Mutations in a minibinder against dCMP deaminase

The starting design was a three-helix, 64-residue minibinder modelled against dCMP deaminase, with its first and third helices making most of the contact. All structures and binding outcomes described here were computed predictions, not measurements.

Target sequence: MYMRIAHIAAERSYARRLKVGCVIVKNHSIISFGWNGMPTGYDNCCEMEVNGETVTRPEVQHAELNAIAKLAENGYSSKGASIFITHSPCIHCALLIQKCGITEVFYHELYRSEDGLNFLKRAGIRVEQL

Starting binder: QKYSPKEKELAKAIYEVNKENSDIELSEEEEEEAIEALLEQPKYSSSSGASKAMKKYLKIMKLR

Computed backbone of the complex, before any changes:
Amino acid sequence: MYMRIAHIAAERSYARRLKVGCVIVKNHSIISFGWNGMPTGYDNCCEMEVNGETVTRPEVQHAELNAIAKLAENGYSSKGASIFITHSPCIHCALLIQKCGITEVFYHELYRSEDGLNFLKRAGIRVEQL
Amino acid sequence: QKYSPKEKELAKAIYEVNKENSDIELSEEEEEEAIEALLEQPKYSSSSGASKAMKKYLKIMKLR
């Protein structure tokens, strides 16, 4: 249901290495969504070559950041909300999720490390893999 | 025409979930406005312009 829509959002990403999507839900309604991508004013290429290896550009913004920022810019609160993310959040996104008052995190696929998940659990946030 | 099938799929999916979970009744015109607001998201996920469109959507759907 919500996780399926997060995957649909991920398909909007121009990233070639990993497409991440998310939705933020409050009172059973989707109040924001996002996918990973370049900031406004950049081209949409999310990768660069470094010594013959394709890597993600450092300017790429995470799906979670984009969804949370959209709410903040609109004056809407994510306090008490749930977030559904196609991939587990990194530690930096986990810190943001916690500070924005999100109380539940659902993810589909573990990506890279569990540092973000472990932080969220220690912070008392409900974390579940779907 | 201006919107890809993937853009339309996302907008319709969000709209349908939110309508299903609410008691609101929208006219055909209000429904079209709500879906258009969801479609007005920019191509890039960075979303300053999209914030105004999302605010319009939430107002139409009476979500606070």

On binder helix 1, L10, A13, I14 and V17 covered a hydrophobic patch formed by target Y2, I5, I8, A9, I30 and F33, flanked by salt bridges and hydrogen bonds. Helix 2 reached target F33 and K70, the following loop met target T40, and helix 3 lay across target I31 to F33, E73, N74 and Y76. Each trial modified the reference, meaning the best design so far.

1. The mutations were P to A at position 42 and Y to F at position 57. Binder P42, in helix 2, had grazed target R12 and W35, while binder Y57 had no lasting contact. The pair was predicted to stabilize the complex and was kept. The A42 backbone hydrogen-bonded to target R12, and F57 brushed target I30. Removing proline may have let the backbone settle, though neither mutation was tested alone.

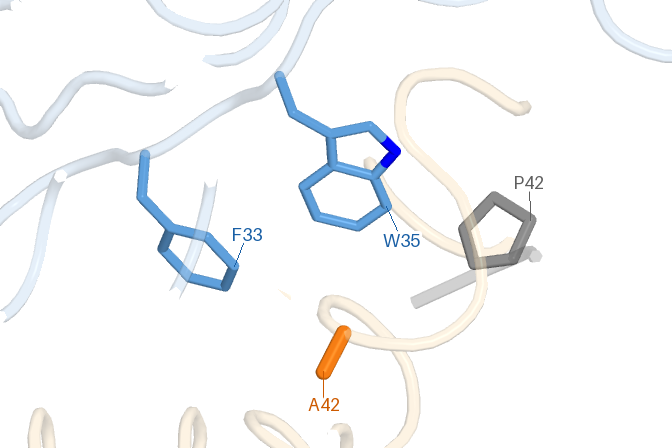
P to A at position 42 near target F33 and W35 (blue), with the old side chain gray, the new one orange and the old binder overlaid on the new pose. These views use one predicted model apiece and draw its polar contacts as dashes; the text goes by what most predictions agree on, which may be fewer bonds.

2. K to Y at position 6 was paired with L to I at position 58. Binder K6 had formed a salt bridge with target E11, and L58 had rested against target I31 and Y76. The predicted effect was neutral, and the reference stood. Y6 only skimmed target R12, while I58 retained target Y76. A new backbone hydrogen bond from binder R64 to target N27 may have offset the losses.

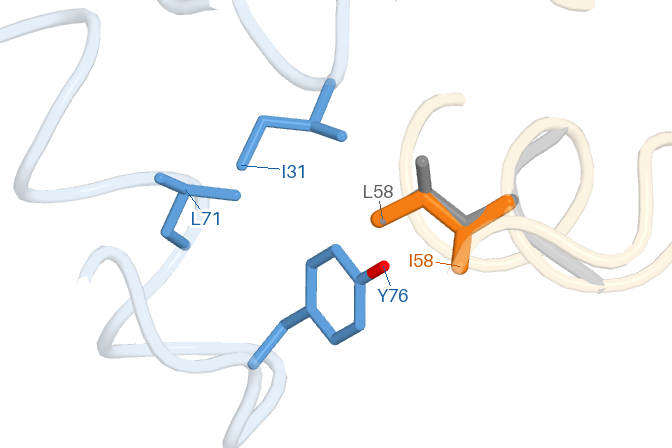
L to I at position 58, with target I31, L71 and Y76.

3. This trial combined L to Y at position 38 with S to D at position 46. Binder L38 had lightly touched target F33, and loop residue S46 had hydrogen-bonded to target T40 and Q61. The combination was predicted to be deleterious and was dropped. Y38 found no steady partner, while D46 bonded to target T40 but not Q61. Binder I14 also lost target I5, suggesting a shift beyond the loop.

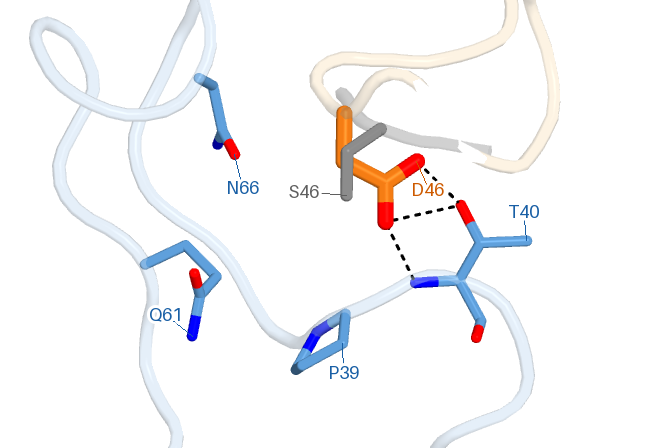
S to D at position 46, with target P39, T40, Q61 and N66.

4. In helix 3, M to Q at position 54 replaced a side chain nestled against target S32, K70 and L71. It was predicted to be beneficial and entered the reference. Q54 hydrogen-bonded to target S32 and N74 and to the backbones of target I31 and L71. Its amide probably satisfied polar groups that methionine could only cover.

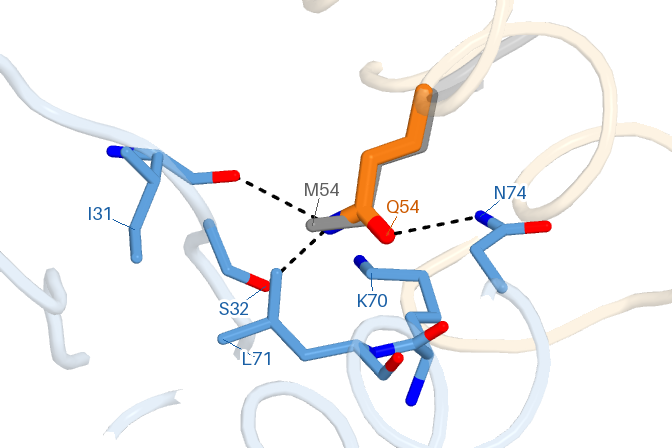
M to Q at position 54, among target I31, S32, K70, L71 and N74.

5. S to D at position 51 altered a helix 3 residue that hydrogen-bonded to target E73 and, through its backbone, target N74. The mutation was predicted to destabilize the complex and was discarded. D51 kept the backbone bond but placed a negative charge beside target E73, making repulsion the likely cause.

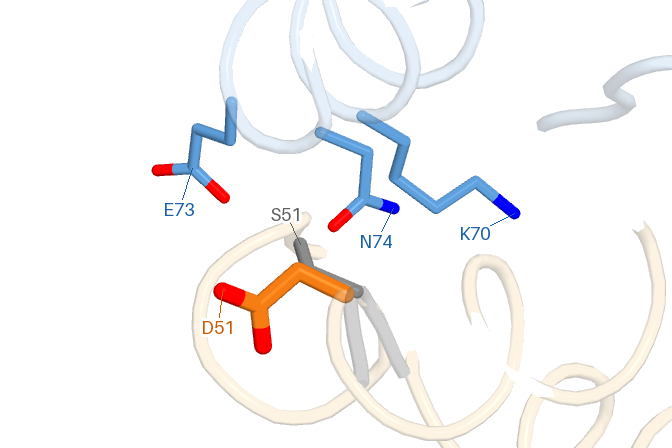
S to D at position 51, with target K70, E73 and N74.

6. In helix 1, the mutation was N to Y at position 18. The asparagine had lain against target S29 and I30 and hydrogen-bonded to the latter's backbone. Tyrosine was predicted to be deleterious, so N18 stayed. Y18 scarcely reached target S29, binder I14 and V17 lost target I5, and binder N21 lost its bond to target Y2. The ring apparently could not replace the small amide that positioned this helix.

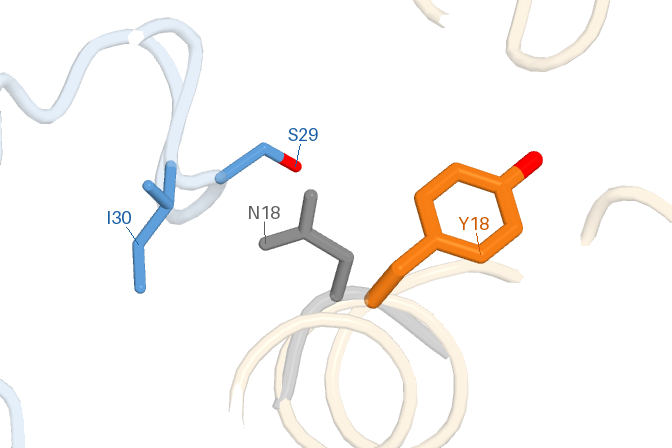
N to Y at position 18, beside target S29 and I30.

7. E to Y at position 7 came with S to F at position 45. Binder E7 had formed a salt bridge with target R12, and loop residue S45 had hydrogen-bonded to target W35, N66 and K70. Predicted to destabilize the complex, the pair was set aside. Y7 leaned on target R12 and F45 on target W35 and N66, but this packing probably did not repay the lost polar bonds.

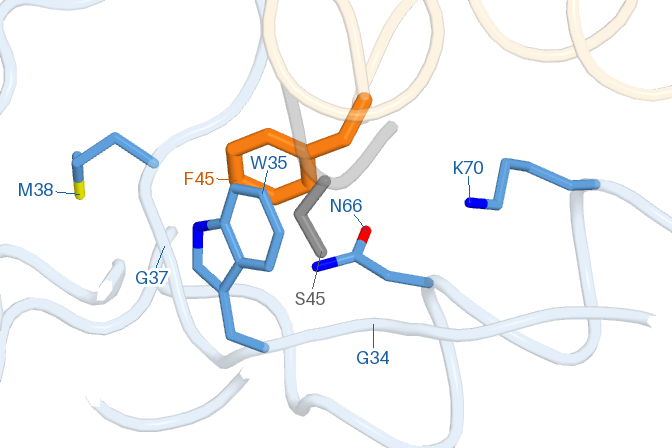
S to F at position 45, near target W35, N66 and K70.

8. Helix 2 received A to N at position 37 and A to P at position 42. Binder A37 had no steady contact, whereas the A42 backbone had bonded to target R12. The variant was predicted to be strongly deleterious and was dropped. It could not be placed reliably on the target. Proline may have strained the helix, but the starting design had tolerated it, so the cause remained unclear.

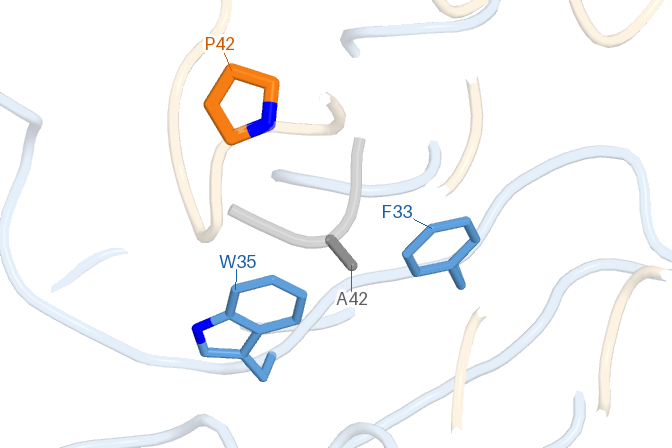
A to P at position 42 near target F33 and W35, with the variant overlaid on the earlier design's pose.

9. The mutations were E to I at position 9, S to I at position 51 and R to Q at position 64. Binder E9 had contacted target I8, S51 had bonded to target E73 and N74, and R64 had brushed target K26 and Y76. Together they were predicted to stabilize the complex, and all were carried forward. I9 still met target I8, Q64 rested on target Y76, and I51 lay against target K70 and E73 while keeping its backbone bond. Added nonpolar contact plausibly helped, though no single mutation could be credited.

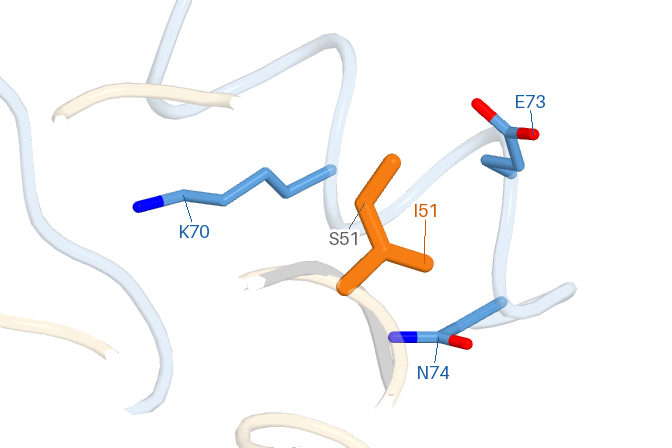
S to I at position 51, with target K70, E73 and N74.

10. Q to M at position 54 restored the original residue where glutamine had hydrogen-bonded to target I31, S32 and N74. The reversal was predicted to be deleterious, and Q54 remained. Methionine contacted target S32, K70 and L71 without those bonds, supporting the inference from trial 4.

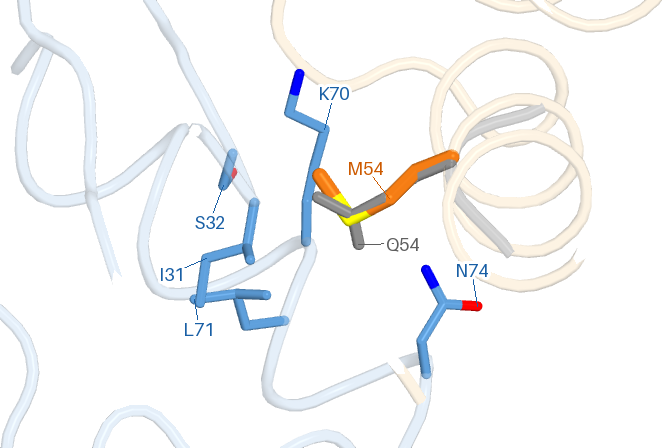
Q to M at position 54, among target I31, S32, K70, L71 and N74.

11. This trial joined L to A at position 10, S to D at position 45 and Q to M at position 54. Binder L10 had sat among target I8, A9, R12 and F33, while S45 and Q54 had hydrogen-bonded around target W35 and S32, respectively. The set was predicted to destabilize the complex greatly and was rejected. No dependable pose emerged. Shrinking the central leucine may have compounded the cost already seen for M54.

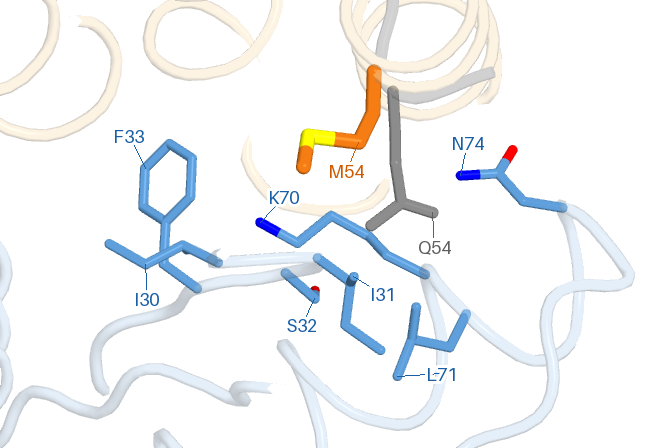
Q to M at position 54, with target I30 to F33, K70, L71 and N74.

12. A to Y at position 13 accompanied S to M at position 45. Binder A13 had touched target I5, and S45 had bonded to target W35, N66 and K70. The pair was predicted to be neutral and was not adopted. Y13 reached target I5 and I8, and M45 lay against target G34, W35 and N66. Extra packing may have balanced the lost hydrogen bonds.

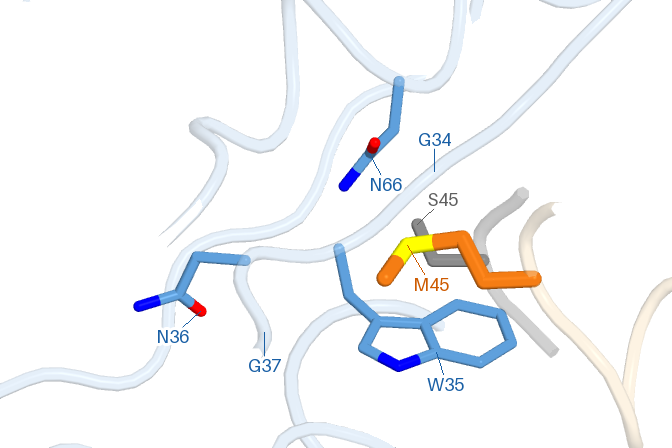
S to M at position 45, with target G34 to G37 and N66.

13. N to Q at position 18 was combined with A to Y at position 42. Binder N18 had bonded to the backbone of target I30, and A42 to target R12. The outcome was predicted to be severely deleterious, leaving the reference unchanged. Both sites may have had little room for larger residues, but there was no trustworthy pose to confirm this.

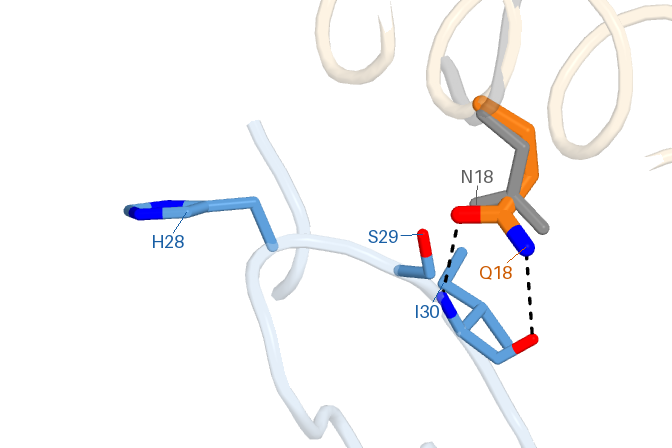
N to Q at position 18, beside target H28, S29 and I30.

14. N to Y at position 18 was tried with Q to L at position 41. Binder N18 had engaged target S29 and I30, and Q41 had rested on target F33. The pair was predicted to destabilize the complex sharply and was discarded. L41 contacted target F33 and K70, but Y18 again lacked the bond to target I30, and binder N21 lost its bond to target Y2. The tyrosine probably explained at least part of the decline.

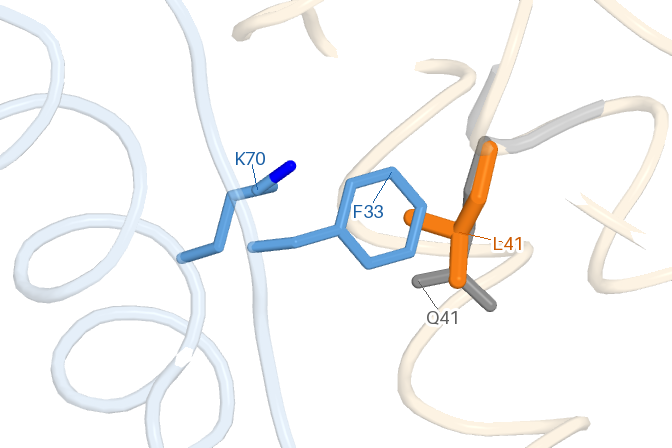
Q to L at position 41, with target F33 and K70.

15. The mutations were Y to F at position 44, S to L at position 47 and I to H at position 51. Binder Y44 had grazed target W35 and K70, S47 had grazed target T40, and I51 had covered target K70 and E73. The set was predicted to be deleterious and was not kept. F44 skimmed target W35, L47 gained a backbone bond to target T40, and H51 bonded to target E73. However, binder positions 45, 46 and 51 all lost contacts with target K70, which may have outweighed those gains.

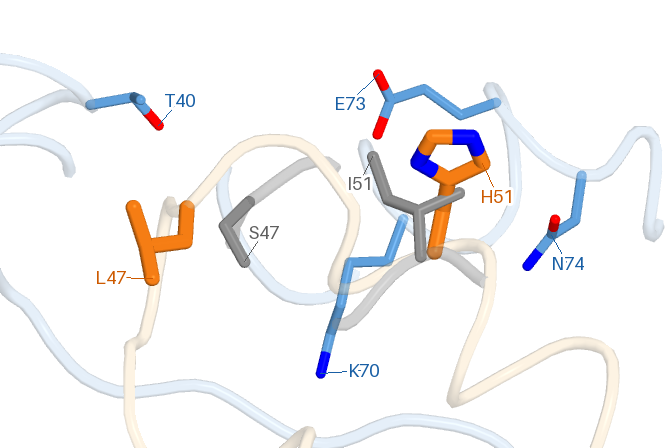
I to H at position 51 and S to L at position 47, with target T40, K70, E73 and N74.

16. The loop received S to W at position 45 and S to A at position 47. Binder S45 had bonded to target W35, N66 and K70, while S47 had brushed target T40. These mutations were predicted to destabilize the complex and were dropped. A47 changed little, and W45 kept the bond to target W35 while spreading over target G37 to P39 and Q61. Its bulk may have displaced binder S46, which lost target N66 and K70.

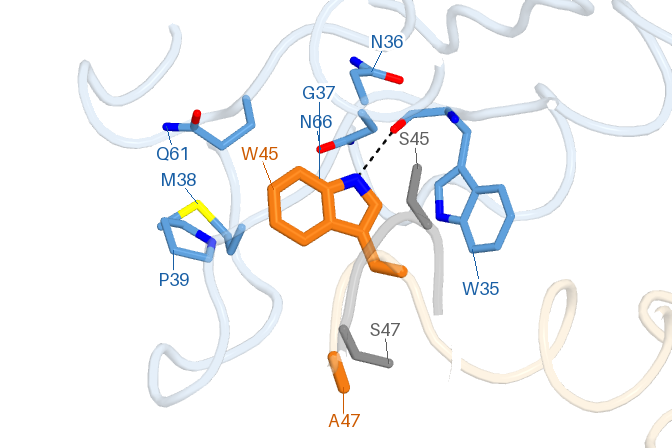
S to W at position 45 and S to A at position 47, with target W35 to P39, Q61 and N66.

17. K to N at position 2 was paired with S to N at position 45. Binder K2 had no steady partner, while S45 had bonded to target W35, N66 and K70. The pair was predicted to be beneficial and joined the reference. N2 stayed free, and N45 kept the bonds to target W35 and K70. Binder S46 now bonded to target N66, and Q54 regained its bond to the backbone of target L71. The contacts pointed toward position 45, although it was not tested alone.

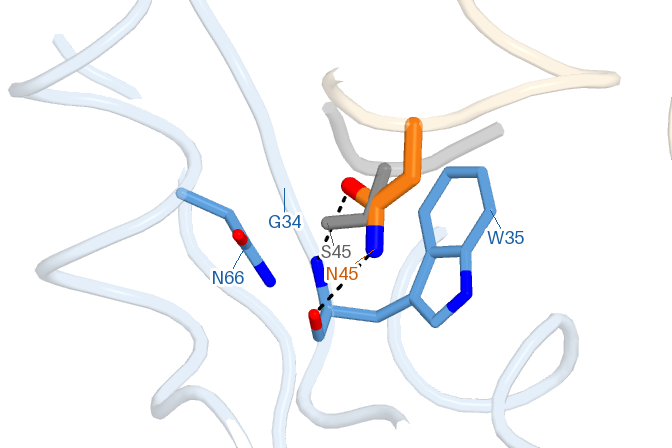
S to N at position 45, with target G34, W35 and N66.

18. This trial made L to V at position 10, I to L at position 14 and S to K at position 46. Binder L10 had contacted target I8, A9, R12 and F33, I14 had contacted target I5, I30 and F33, and S46 had engaged target N66 and K70. The variant was predicted to be strongly deleterious and was rejected. V10 lost target A9, L14 lost target I5, and K46 met only target A69. Looser helix packing and the missing loop bond could both have contributed.

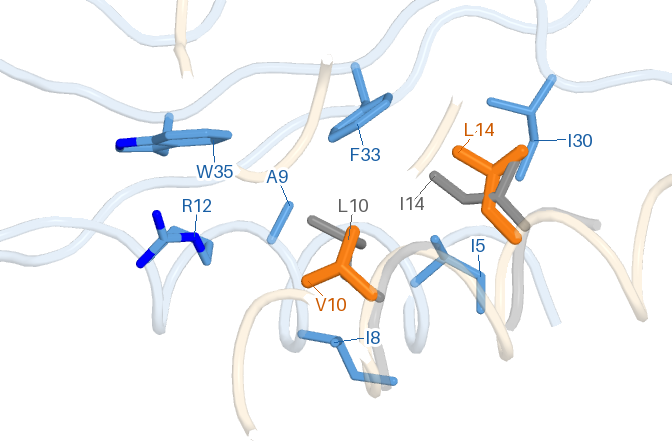
L to V at position 10 and I to L at position 14, near target I5, I8, A9, I30 and F33.

19. L to S at position 38 came with N to H at position 45. Binder L38 had lightly touched target F33, and N45 had bonded to target W35 and K70. The pair was predicted to destabilize the complex greatly, and the reference stood. No reliable pose was available to explain this. Serine might have weakened the binder's own fold, or histidine might have fitted the loop poorly.

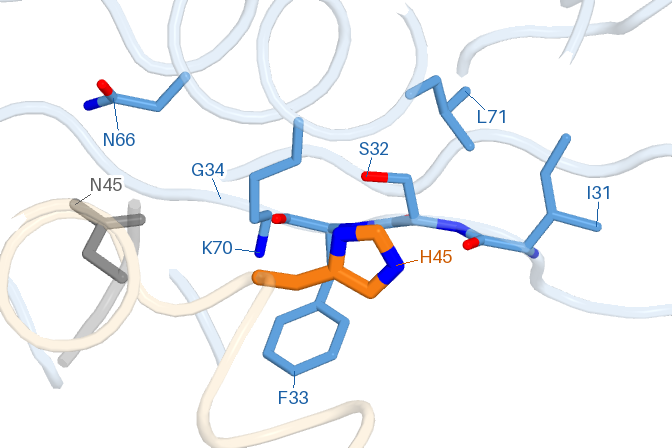
N to H at position 45, overlaid on the earlier design's pose, with target I31 to G34, N66, K70 and L71.

The best design came from trial 17 and was predicted to form a far more stable complex than the start. It carried the new binder residues N2, I9, A42, N45, I51, Q54, F57 and Q64.

Final binder: QNYSPKEKILAKAIYEVNKENSDIELSEEEEEEAIEALLEQAKYNSSSGAIKAQKKFLKIMKLQ

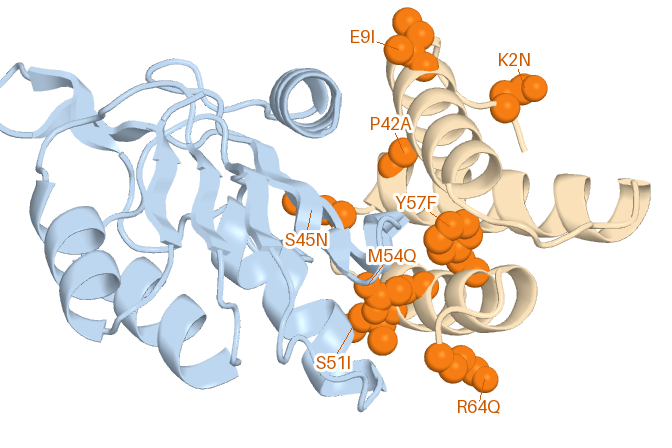
The final complex, with the target pale blue, the binder pale orange and side chains that differ from the start as orange spheres.

The predictions favored a closely fitted hydrophobic face, with binder L10 and I14 covering target I5, I8, A9, I30 and F33. Around it, they favored amides that hydrogen-bond to the target backbone: binder N18 to target I30, binder N45 to target W35, and binder Q54 to target I31 and L71. Q54 had the firmest support, having been tested alone in both directions. Combined mutations suggested alanine at binder position 42, serine at 46, and isoleucine at 51 against target K70 and E73. The predictions disfavored a negative charge beside target E73, larger residues at binder position 18 and methionine at 54. Variants with a smaller residue at binder position 10 or an aromatic ring at 45 also fared poorly, though always alongside other mutations.